Scientist: The target is a bacterial DUF4258 domain-containing protein.

Target sequence: MGPMSPQKEQNVIDIIRSCVSRKSIFWTYHVSMRMAERFVPRQIIFASLDTYEIIESYPDDKYLPSYLIRAEHEEVVFHILFALDRDNDAVRIITTYTPSSEKWEADGRTRRKS

Starting binder sequence: QRFLSQREKNEKNYKEMKEILKEHGIDIEEILEKEEIEYMRILWWFFSELENEGSVSDKTIKEIVSELKKLQ

Modelled complex:
């Protein structure tokens, strides 16, 4: 059993998908604005919506709970770190990137131990 | 009299974070080059507080520096 129950995990991913489909997304430029604009065009975020999987959860992060999503578009895997901003009924994109083979297994779901 | 754009506000906030963390021995440019989400989750906390509150408390700065140093 993972750190989050299957039902709770499905609830969170449904909320994230709802925010994304409604374009309730804050594209903030704090730490990662250069990376977000260069690595994942906005269209890919919407186009991959049906592929979203939560692969890591950080519900106790200090500012907002955050969730690492695995997404796929045209057979390319990428990760999106979302913060869930429930007060504003929105998600915030913290960063996005292509998972490296040094840190992630080939399917981009599990961290390599060595 | 011009209004700051969101991009200009973000650049100002980035520079302020960079300066504050540099005073505590943290080079965020080096950290960002690593593209590791553990660092990004912590730096996002700094940015978010700065954007939402207009400043970051000394307590929050000390906590962020402590967490960043644990990863290094």
């Amino acid at each position: 059993m993972g750190p989050m129950s299957p039902q709770k995990e499905q609830n969170v991913i449904d909320i994230i998908r709802s925010c994304v489909s409604r374009k309730s997304i804050f594209w903030t430029y704090h730490v990662s604005m250069r990376m977000a604009e260069r690595f994942v065009p906005r269209q890919i975020i919407f186009a991959s919506l049906d592929t979203y999987e939560i692969i890591e959860s950080y519900p106790d992060d200090k500012y907002l709970p955050s969730y690492l999503i695995r997404a796929e578009h045209e057979e390319v895997v990428f990760h999106i770190l979302f913060a869930l901003d429930r007060d504003n009924d929105a998600v915030r994109i913290i960063t996005t990137y292509t998972p490296s083979s040094e840190k992630w297994e080939a399917d981009g779901r599990t961290r390599r131990k060595s | 009299q011009r209004f700051l754009s969101q991009r200009e506000k973000n650049e100002k906030n980035y520079k302020e974070m960079k300066e504050i963390l540099k005073e505590h021995g943290i080079d965020i440019e080096e950290i960002l080059e690593k593209e590791e989400i553990e660092y990004m989750r912590i730096l996002w906390w700094f940015f978010s507080e700065l954007e939402n509150e207009g400043s970051v408390s000394d307590k929050t700065i000390k906590e962020i520096v402590s967490e960043l140093k644990k990863l290094q």

Colleague: All structures and binding outcomes here are predictions, with no measurements behind them.

Scientist: The first step is Trp44Val, in the binder's third helix. What happens?

Colleague: It is a large predicted loss. Trp44 rests against the target's Tyr63, Ala83, Arg92 and Ile94, whereas the valine variant cannot be placed reliably on the target. Valine probably gives up that broad contact and offers nothing in exchange. The starting design remains the template, the best so far on which each change is made.

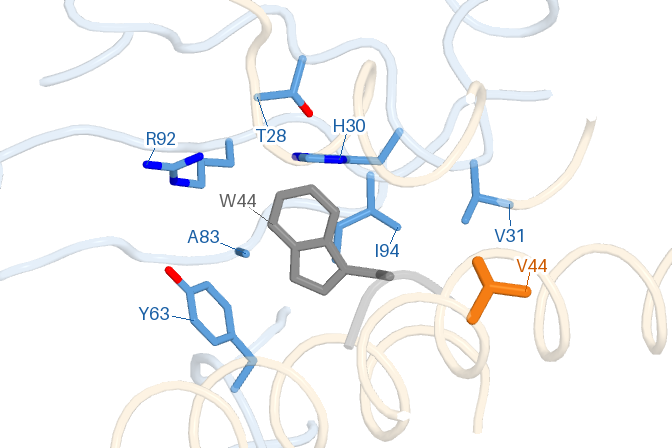
Trp44Val overlaid on the earlier design's pose, with the old side chain gray, the new one orange, and target residues including Tyr63, Arg92 and Ile94 blue. Here and below, any dashes link polar atoms that lie close in one sampled model; the text follows the consensus of the predictions, so the two can differ.

Scientist: What about Glu51Asp, further along that helix?

Colleague: Predicted affinity is about the same, so the template stays. Glu51 only grazes the target's Arg92, and the shorter aspartate makes no lasting contact, so there seems to be little to lose.

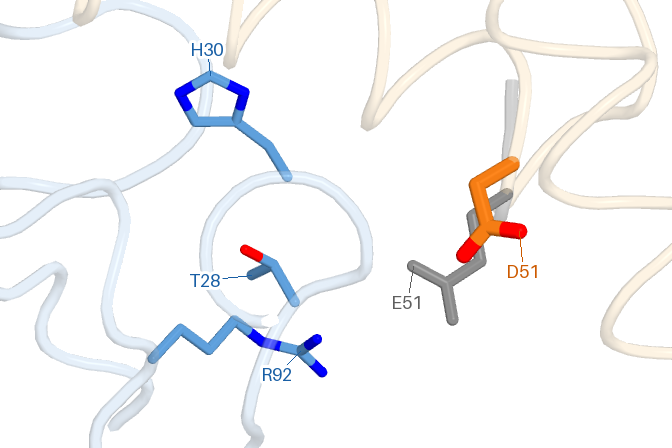
Glu51Asp with target residues Thr28, His30 and Arg92.

Scientist: And Arg41His, also in the third helix?

Colleague: That variant is inferior by the score. Arg41 lies against the target's Tyr58 and forms a salt bridge with its Asp61; with histidine, the binding arrangement becomes uncertain. Being shorter and mostly uncharged, histidine is probably a poor partner for that aspartate.

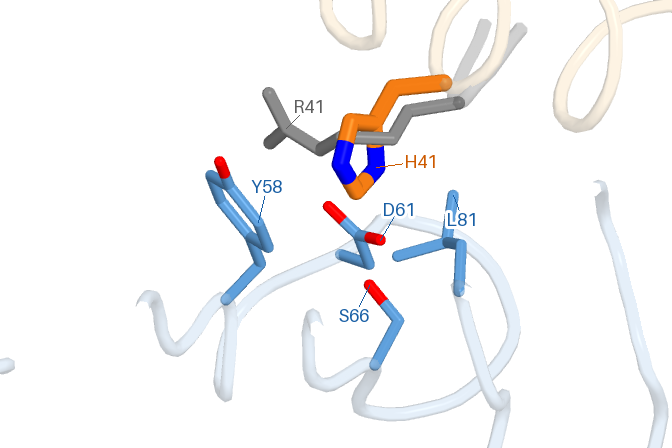
Arg41His with target residues Tyr58, Asp61, Ser66 and Leu81.

Scientist: How does Ile37Pro fare, at the start of that helix?

Colleague: Predicted affinity increases, and this becomes the template. Proline keeps isoleucine's contacts with the target's Leu68 and Tyr97 but gives up Tyr58. Meanwhile, the binder's Tyr14 and Glu35 gain hydrogen bonds to the target's His30, and Glu35 also settles against that ring. Proline often suits a helix's first turn, and its rigidity may help position the preceding loop.

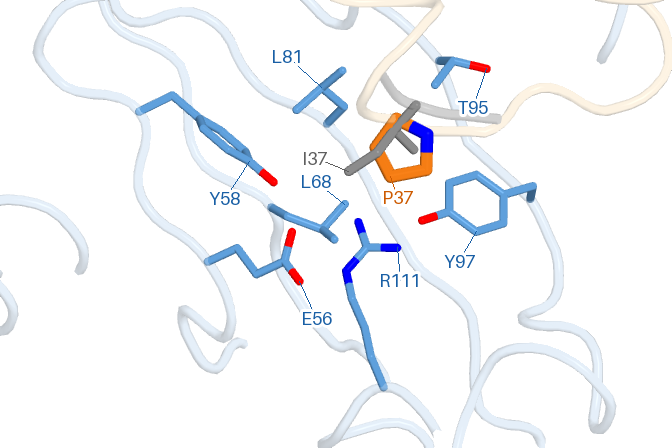
Ile37Pro with target residues including Tyr58, Leu68 and Tyr97.

Scientist: What does Glu38Ala do next door?

Colleague: It brings a predicted loss. Glu38 forms a salt bridge with the target's Arg111, while alanine finds no regular partner. The binder's Glu36 picks up Arg111 and other contacts appear nearby, but the new links to the target's His30 disappear. Removing the charge may pull the loop into a less favorable arrangement.

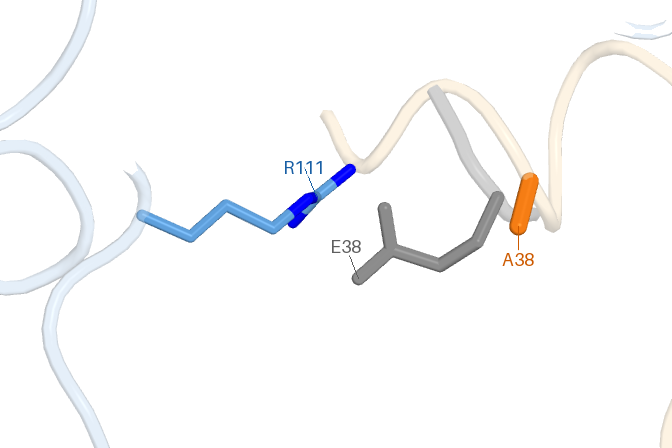
Glu38Ala with the target's Arg111.

Scientist: Back at binder position 44, what about Trp44Asp?

Colleague: It is superior by the score and joins Pro37 in the template. Tryptophan covers the target's Tyr63, Leu64, Ala83, Arg92 and Ile94. Aspartate still touches Ile94 and forms a salt bridge with Arg92, suggesting that a matching charge can outweigh bulk here. Elsewhere, the binder's Pro37, Arg41 and Phe47 gain packing against the target's Leu81, Asp61 and Tyr29, respectively, while the binder's Tyr14 loses its hydrogen bond.

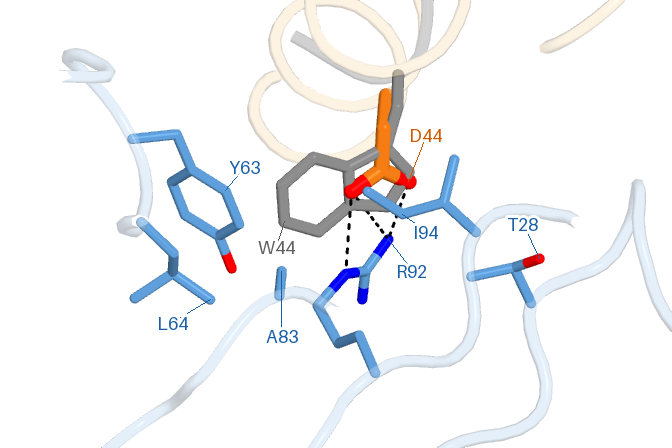
Trp44Asp with target residues including Tyr63, Arg92 and Ile94.

Scientist: And the neighboring change, Trp45Arg?

Colleague: Predicted affinity decreases. Trp45 leans on the target's Lys62 and Tyr63, but arginine keeps only Tyr63. Hydrogen bonds from the binder's Ser48 and Asn52 to the target's Arg92 and Tyr63 also go. An aromatic ring probably suits the lysine's surroundings better than another positive charge does.

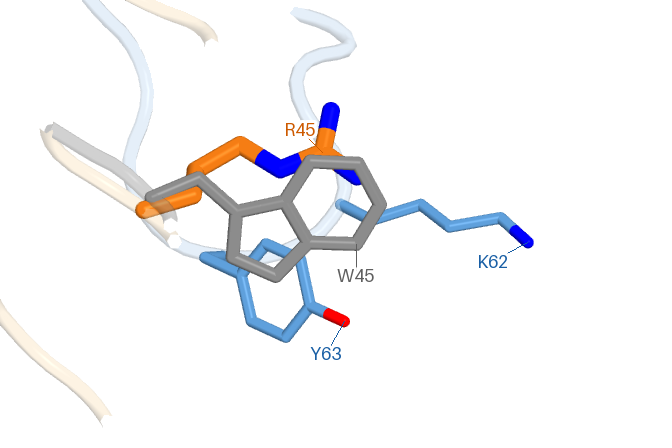
Trp45Arg with target residues Lys62 and Tyr63.

Scientist: What comes of Met40Lys, in the same helix?

Colleague: A large predicted loss. Met40 nestles against the target's His30 and Thr95, and the lysine variant has no dependable placement. Both side chains are long and flexible, so the likely problem is putting a charge where the interface would shield it from water.

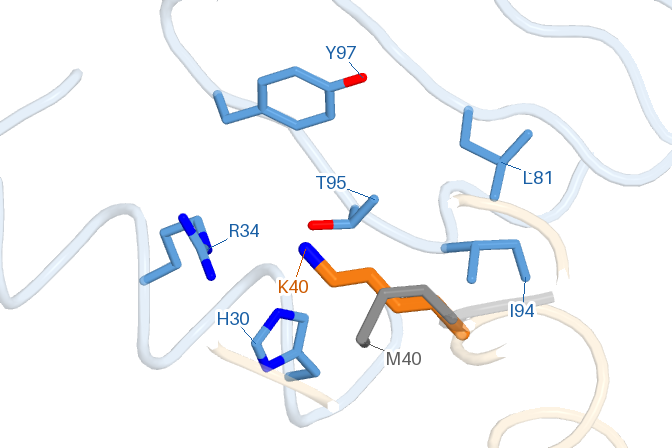
Met40Lys with target residues including His30, Arg34 and Thr95.

Scientist: Over in the binder's first helix, what about Tyr14Leu?

Colleague: This step is a predicted gain, and Leu14 is carried forward. Tyr14 by now has no persistent contact with the target, while leucine just brushes the target's Tyr29 and Met33. A smaller nonpolar side chain may fit better there, but such faint contacts do not really explain the result.

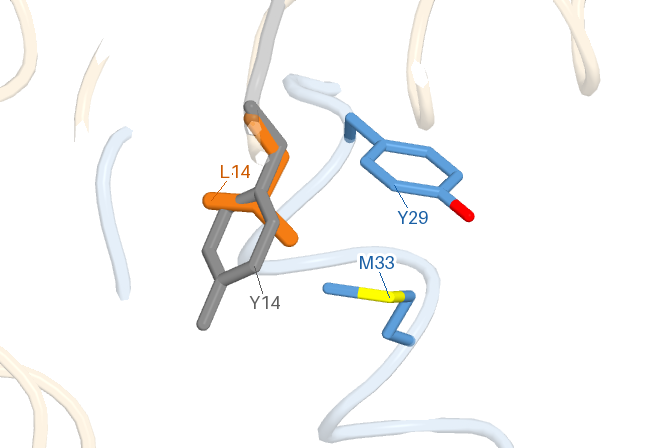
Tyr14Leu with target residues Tyr29 and Met33.

Scientist: How does Met40Gln compare with that template?

Colleague: It is inferior by the score. Glutamine keeps methionine's contact with the target's Thr95 but loses His30. The binder's Glu35 also stops packing against the target's His30 and Arg34, and the binder's Leu32 loses its backbone hydrogen bond to that arginine. Even a neutral polar replacement seems to unsettle this region.

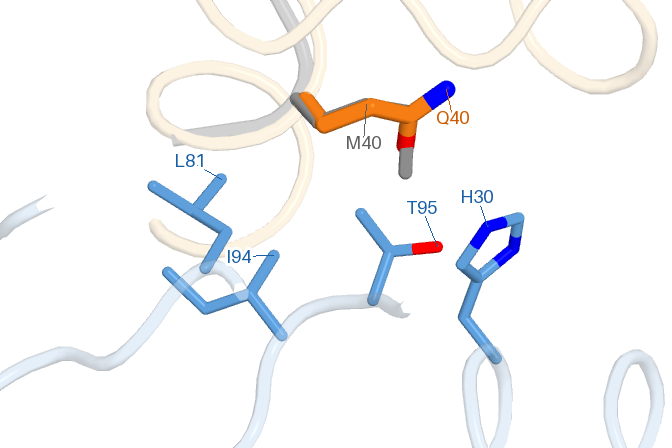
Met40Gln with target residues His30, Leu81, Ile94 and Thr95.

Scientist: What about Glu35Gln, in the loop before the third helix?

Colleague: Predicted affinity decreases sharply. Glu35 forms salt bridges with the target's Arg34 and Arg38 and hydrogen bonds with its His30 and Thr95. Glutamine retains only the Thr95 bond and packing against Arg34. Since the two are similar in size, the missing charge is the likely cause. A new bridge from the binder's Glu33 to the target's Arg38 does not make up for it.

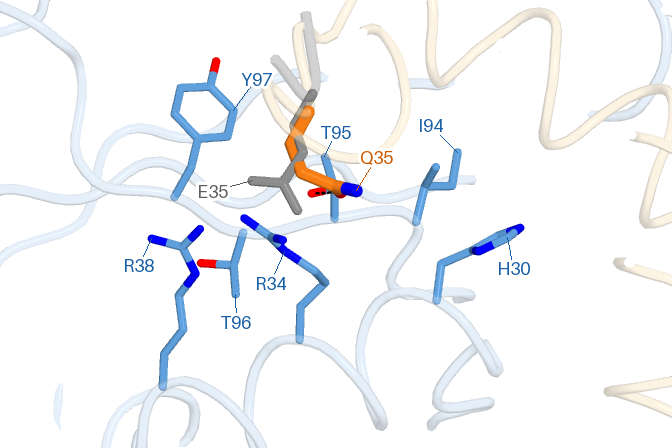
Glu35Gln with target residues including His30, Arg34, Arg38 and Thr95.

Scientist: And Asp44Asn?

Colleague: That is a predicted loss. Asparagine still touches the target's Ile94, but the salt bridge to Arg92 is gone. The binder also loses Leu32's backbone bond and Glu51's contact with the target's Phe26. With shape nearly unchanged, this supports charge as the source of aspartate's advantage.

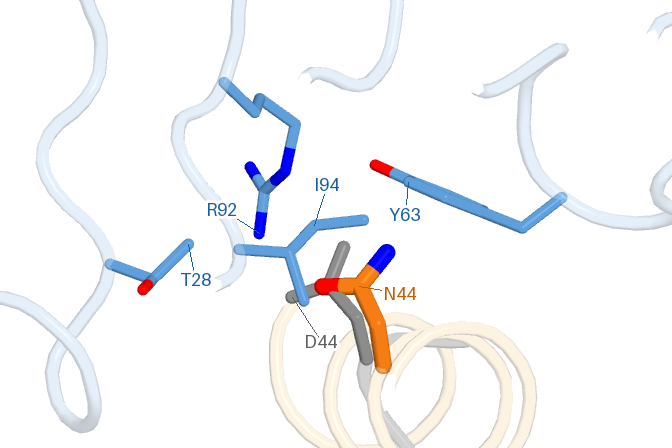
Asp44Asn with target residues Thr28, Tyr63, Arg92 and Ile94.

Scientist: What does Leu32Gln do in the second helix?

Colleague: By the score, it is inferior. The backbone bond to the target's Arg34 survives, and glutamine adds contact with its His30. Other packing appears too, but the binder's Glu11 and Phe47 both lose hold of the target's Tyr29. Those losses may outweigh the additions.

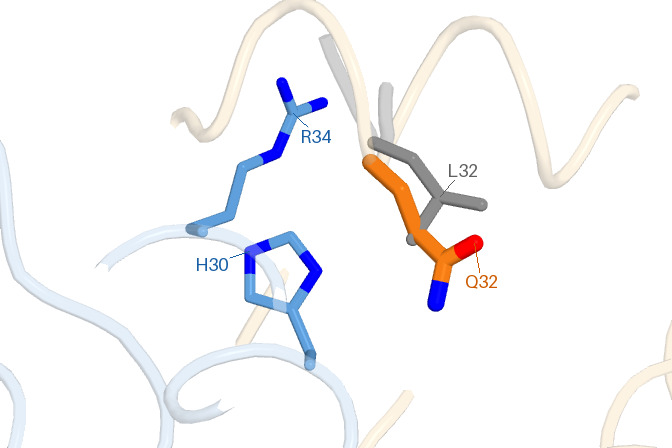
Leu32Gln with target residues His30 and Arg34.

Scientist: Returning to the loop, how about Glu35Asp?

Colleague: The outcome is essentially level, and the template keeps Glu35. Aspartate preserves the hydrogen bonds to the target's His30 and Thr95 and the salt bridge to Arg38, though it loses Arg34. Negative charge appears to matter more here than exact length.

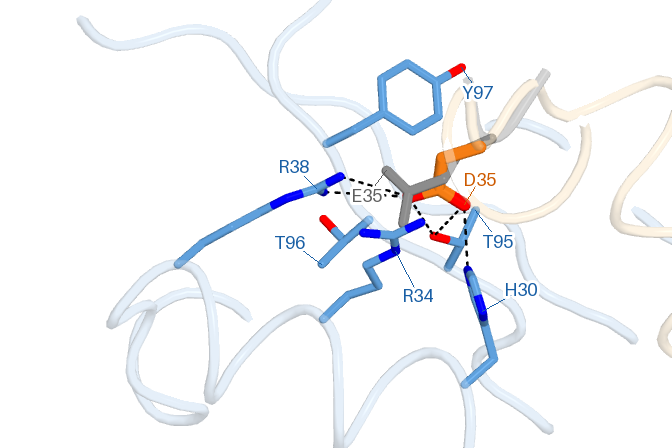
Glu35Asp with target residues including His30, Arg34, Arg38 and Thr95.

Scientist: What happens with Glu33Gln, in the second helix?

Colleague: Predicted affinity hardly moves, so the change is not kept. Glu33's salt bridge with the target's Arg34 fades to a glancing contact. That bridge may be worth little, perhaps because the binder's Glu35 already pairs with the same arginine.

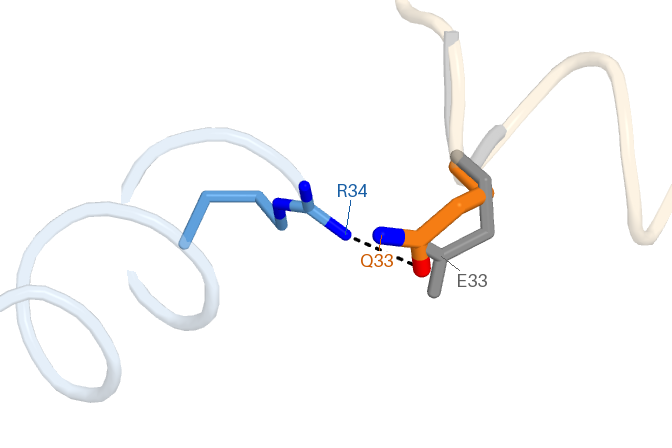
Glu33Gln with the target's Arg34.

Scientist: And Glu33Asp?

Colleague: It is roughly tied with the template, which stays. Aspartate maintains the salt bridge to the target's Arg34. Keeping and removing that bridge give similar outcomes, suggesting a tolerant position.

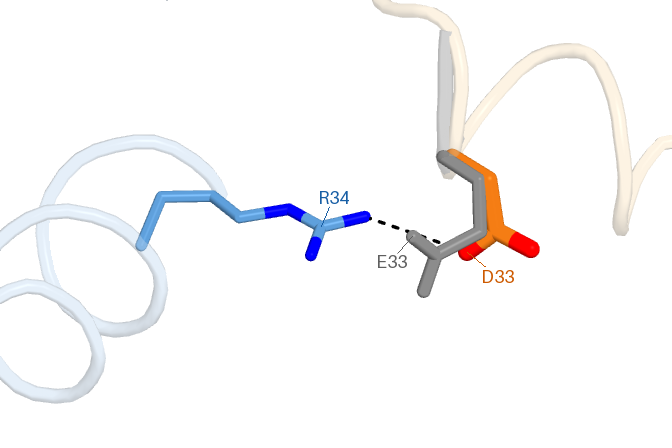
Glu33Asp with the target's Arg34.

Scientist: What about Asp44Trp, restoring the starting residue?

Colleague: The predicted loss is large. Tryptophan spreads across the target's Thr28, Leu64, Ala83, Arg92 and Ile94, but cannot form aspartate's salt bridge. The binder's Leu32, Pro37 and Glu51 also lose their links to the target's Arg34, Leu81 and Phe26, respectively. Besides lacking the charge, the bulky ring may shift how the binder sits.

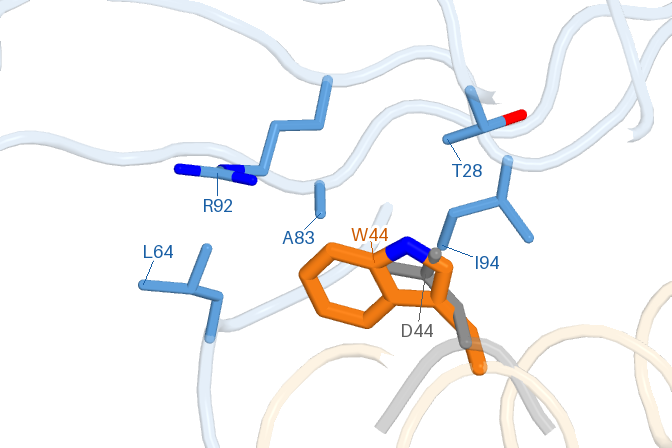
Asp44Trp with target residues including Leu64, Arg92 and Ile94.

Scientist: How does Leu32Glu fare?

Colleague: Predicted affinity decreases. Like glutamine, glutamate keeps the backbone bond to the target's Arg34 and adds contact with its His30, without forming a salt bridge. The binder's Met40 gains contact with the target's Ile94, but the binder's Phe47 again leaves the target's Tyr29. That shared loss may explain why both polar replacements fall short.

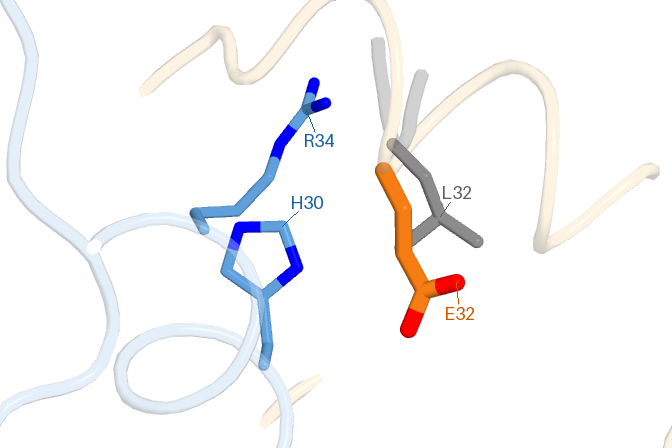
Leu32Glu with target residues His30 and Arg34.

Scientist: And Met40Pro?

Colleague: It is far inferior by the score. Proline touches the target's Thr95 but gives up His30, and the binder's Glu35 loses its packing against the target's His30 and Arg34. Those losses also occur with glutamine, so the heavier penalty may come from the backbone: proline lacks the amide hydrogen that a helix needs beyond its first turn.

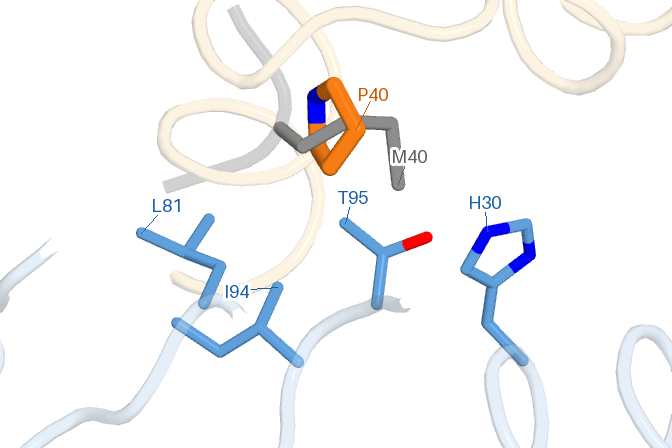
Met40Pro with target residues His30, Leu81, Ile94 and Thr95.

Scientist: Which design is best overall?

Colleague: The template carrying Ile37Pro, Trp44Asp and Tyr14Leu. It is far superior to the start by the score, and its interface is predicted with confidence.

Final binder sequence: QRFLSQREKNEKNLKEMKEILKEHGIDIEEILEKEEPEYMRILDWFFSELENEGSVSDKTIKEIVSELKKLQ

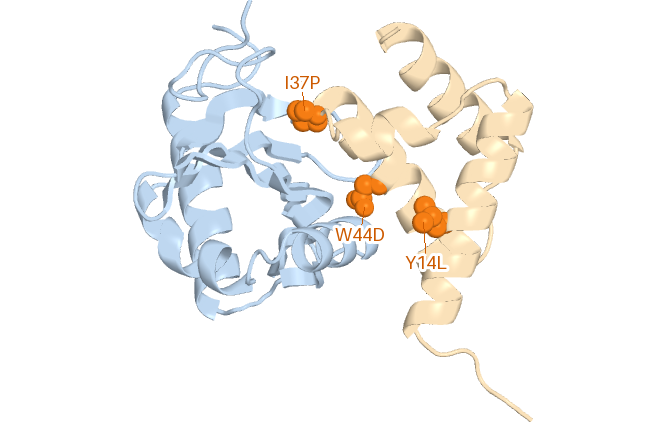
The final complex, with the target pale blue, the binder pale orange, and the side chains of binder residues Leu14, Pro37 and Asp44 as orange spheres.

Scientist: So what does this target want from a binder?

Colleague: The predictions favor an interface carried by the binder's third helix and the loop before it, with acidic side chains facing the target's arginines. That means glutamate or aspartate at binder position 35 for Arg38, glutamate at 38 for Arg111, and aspartate at 44 for Arg92. The binder's Arg41 supplies the opposite pairing, with the target's Asp61.

Around those charges, they favor proline at binder position 37 against the target's Leu68, Leu81 and Tyr97, methionine at 40 against its His30 and Thr95, and tryptophan at 45 against its Lys62 and Tyr63. Leucine is preferred at binder positions 14 and 32, for less certain reasons, while 33 and 51 tolerate the conservative changes tried.

On the binder, the predictions argue against neutralizing positions 35, 38 or 44, even when a larger side chain would touch more of the target. They also disfavor histidine at 41, arginine at 45, polar replacements at 32 or 40, and proline at 40.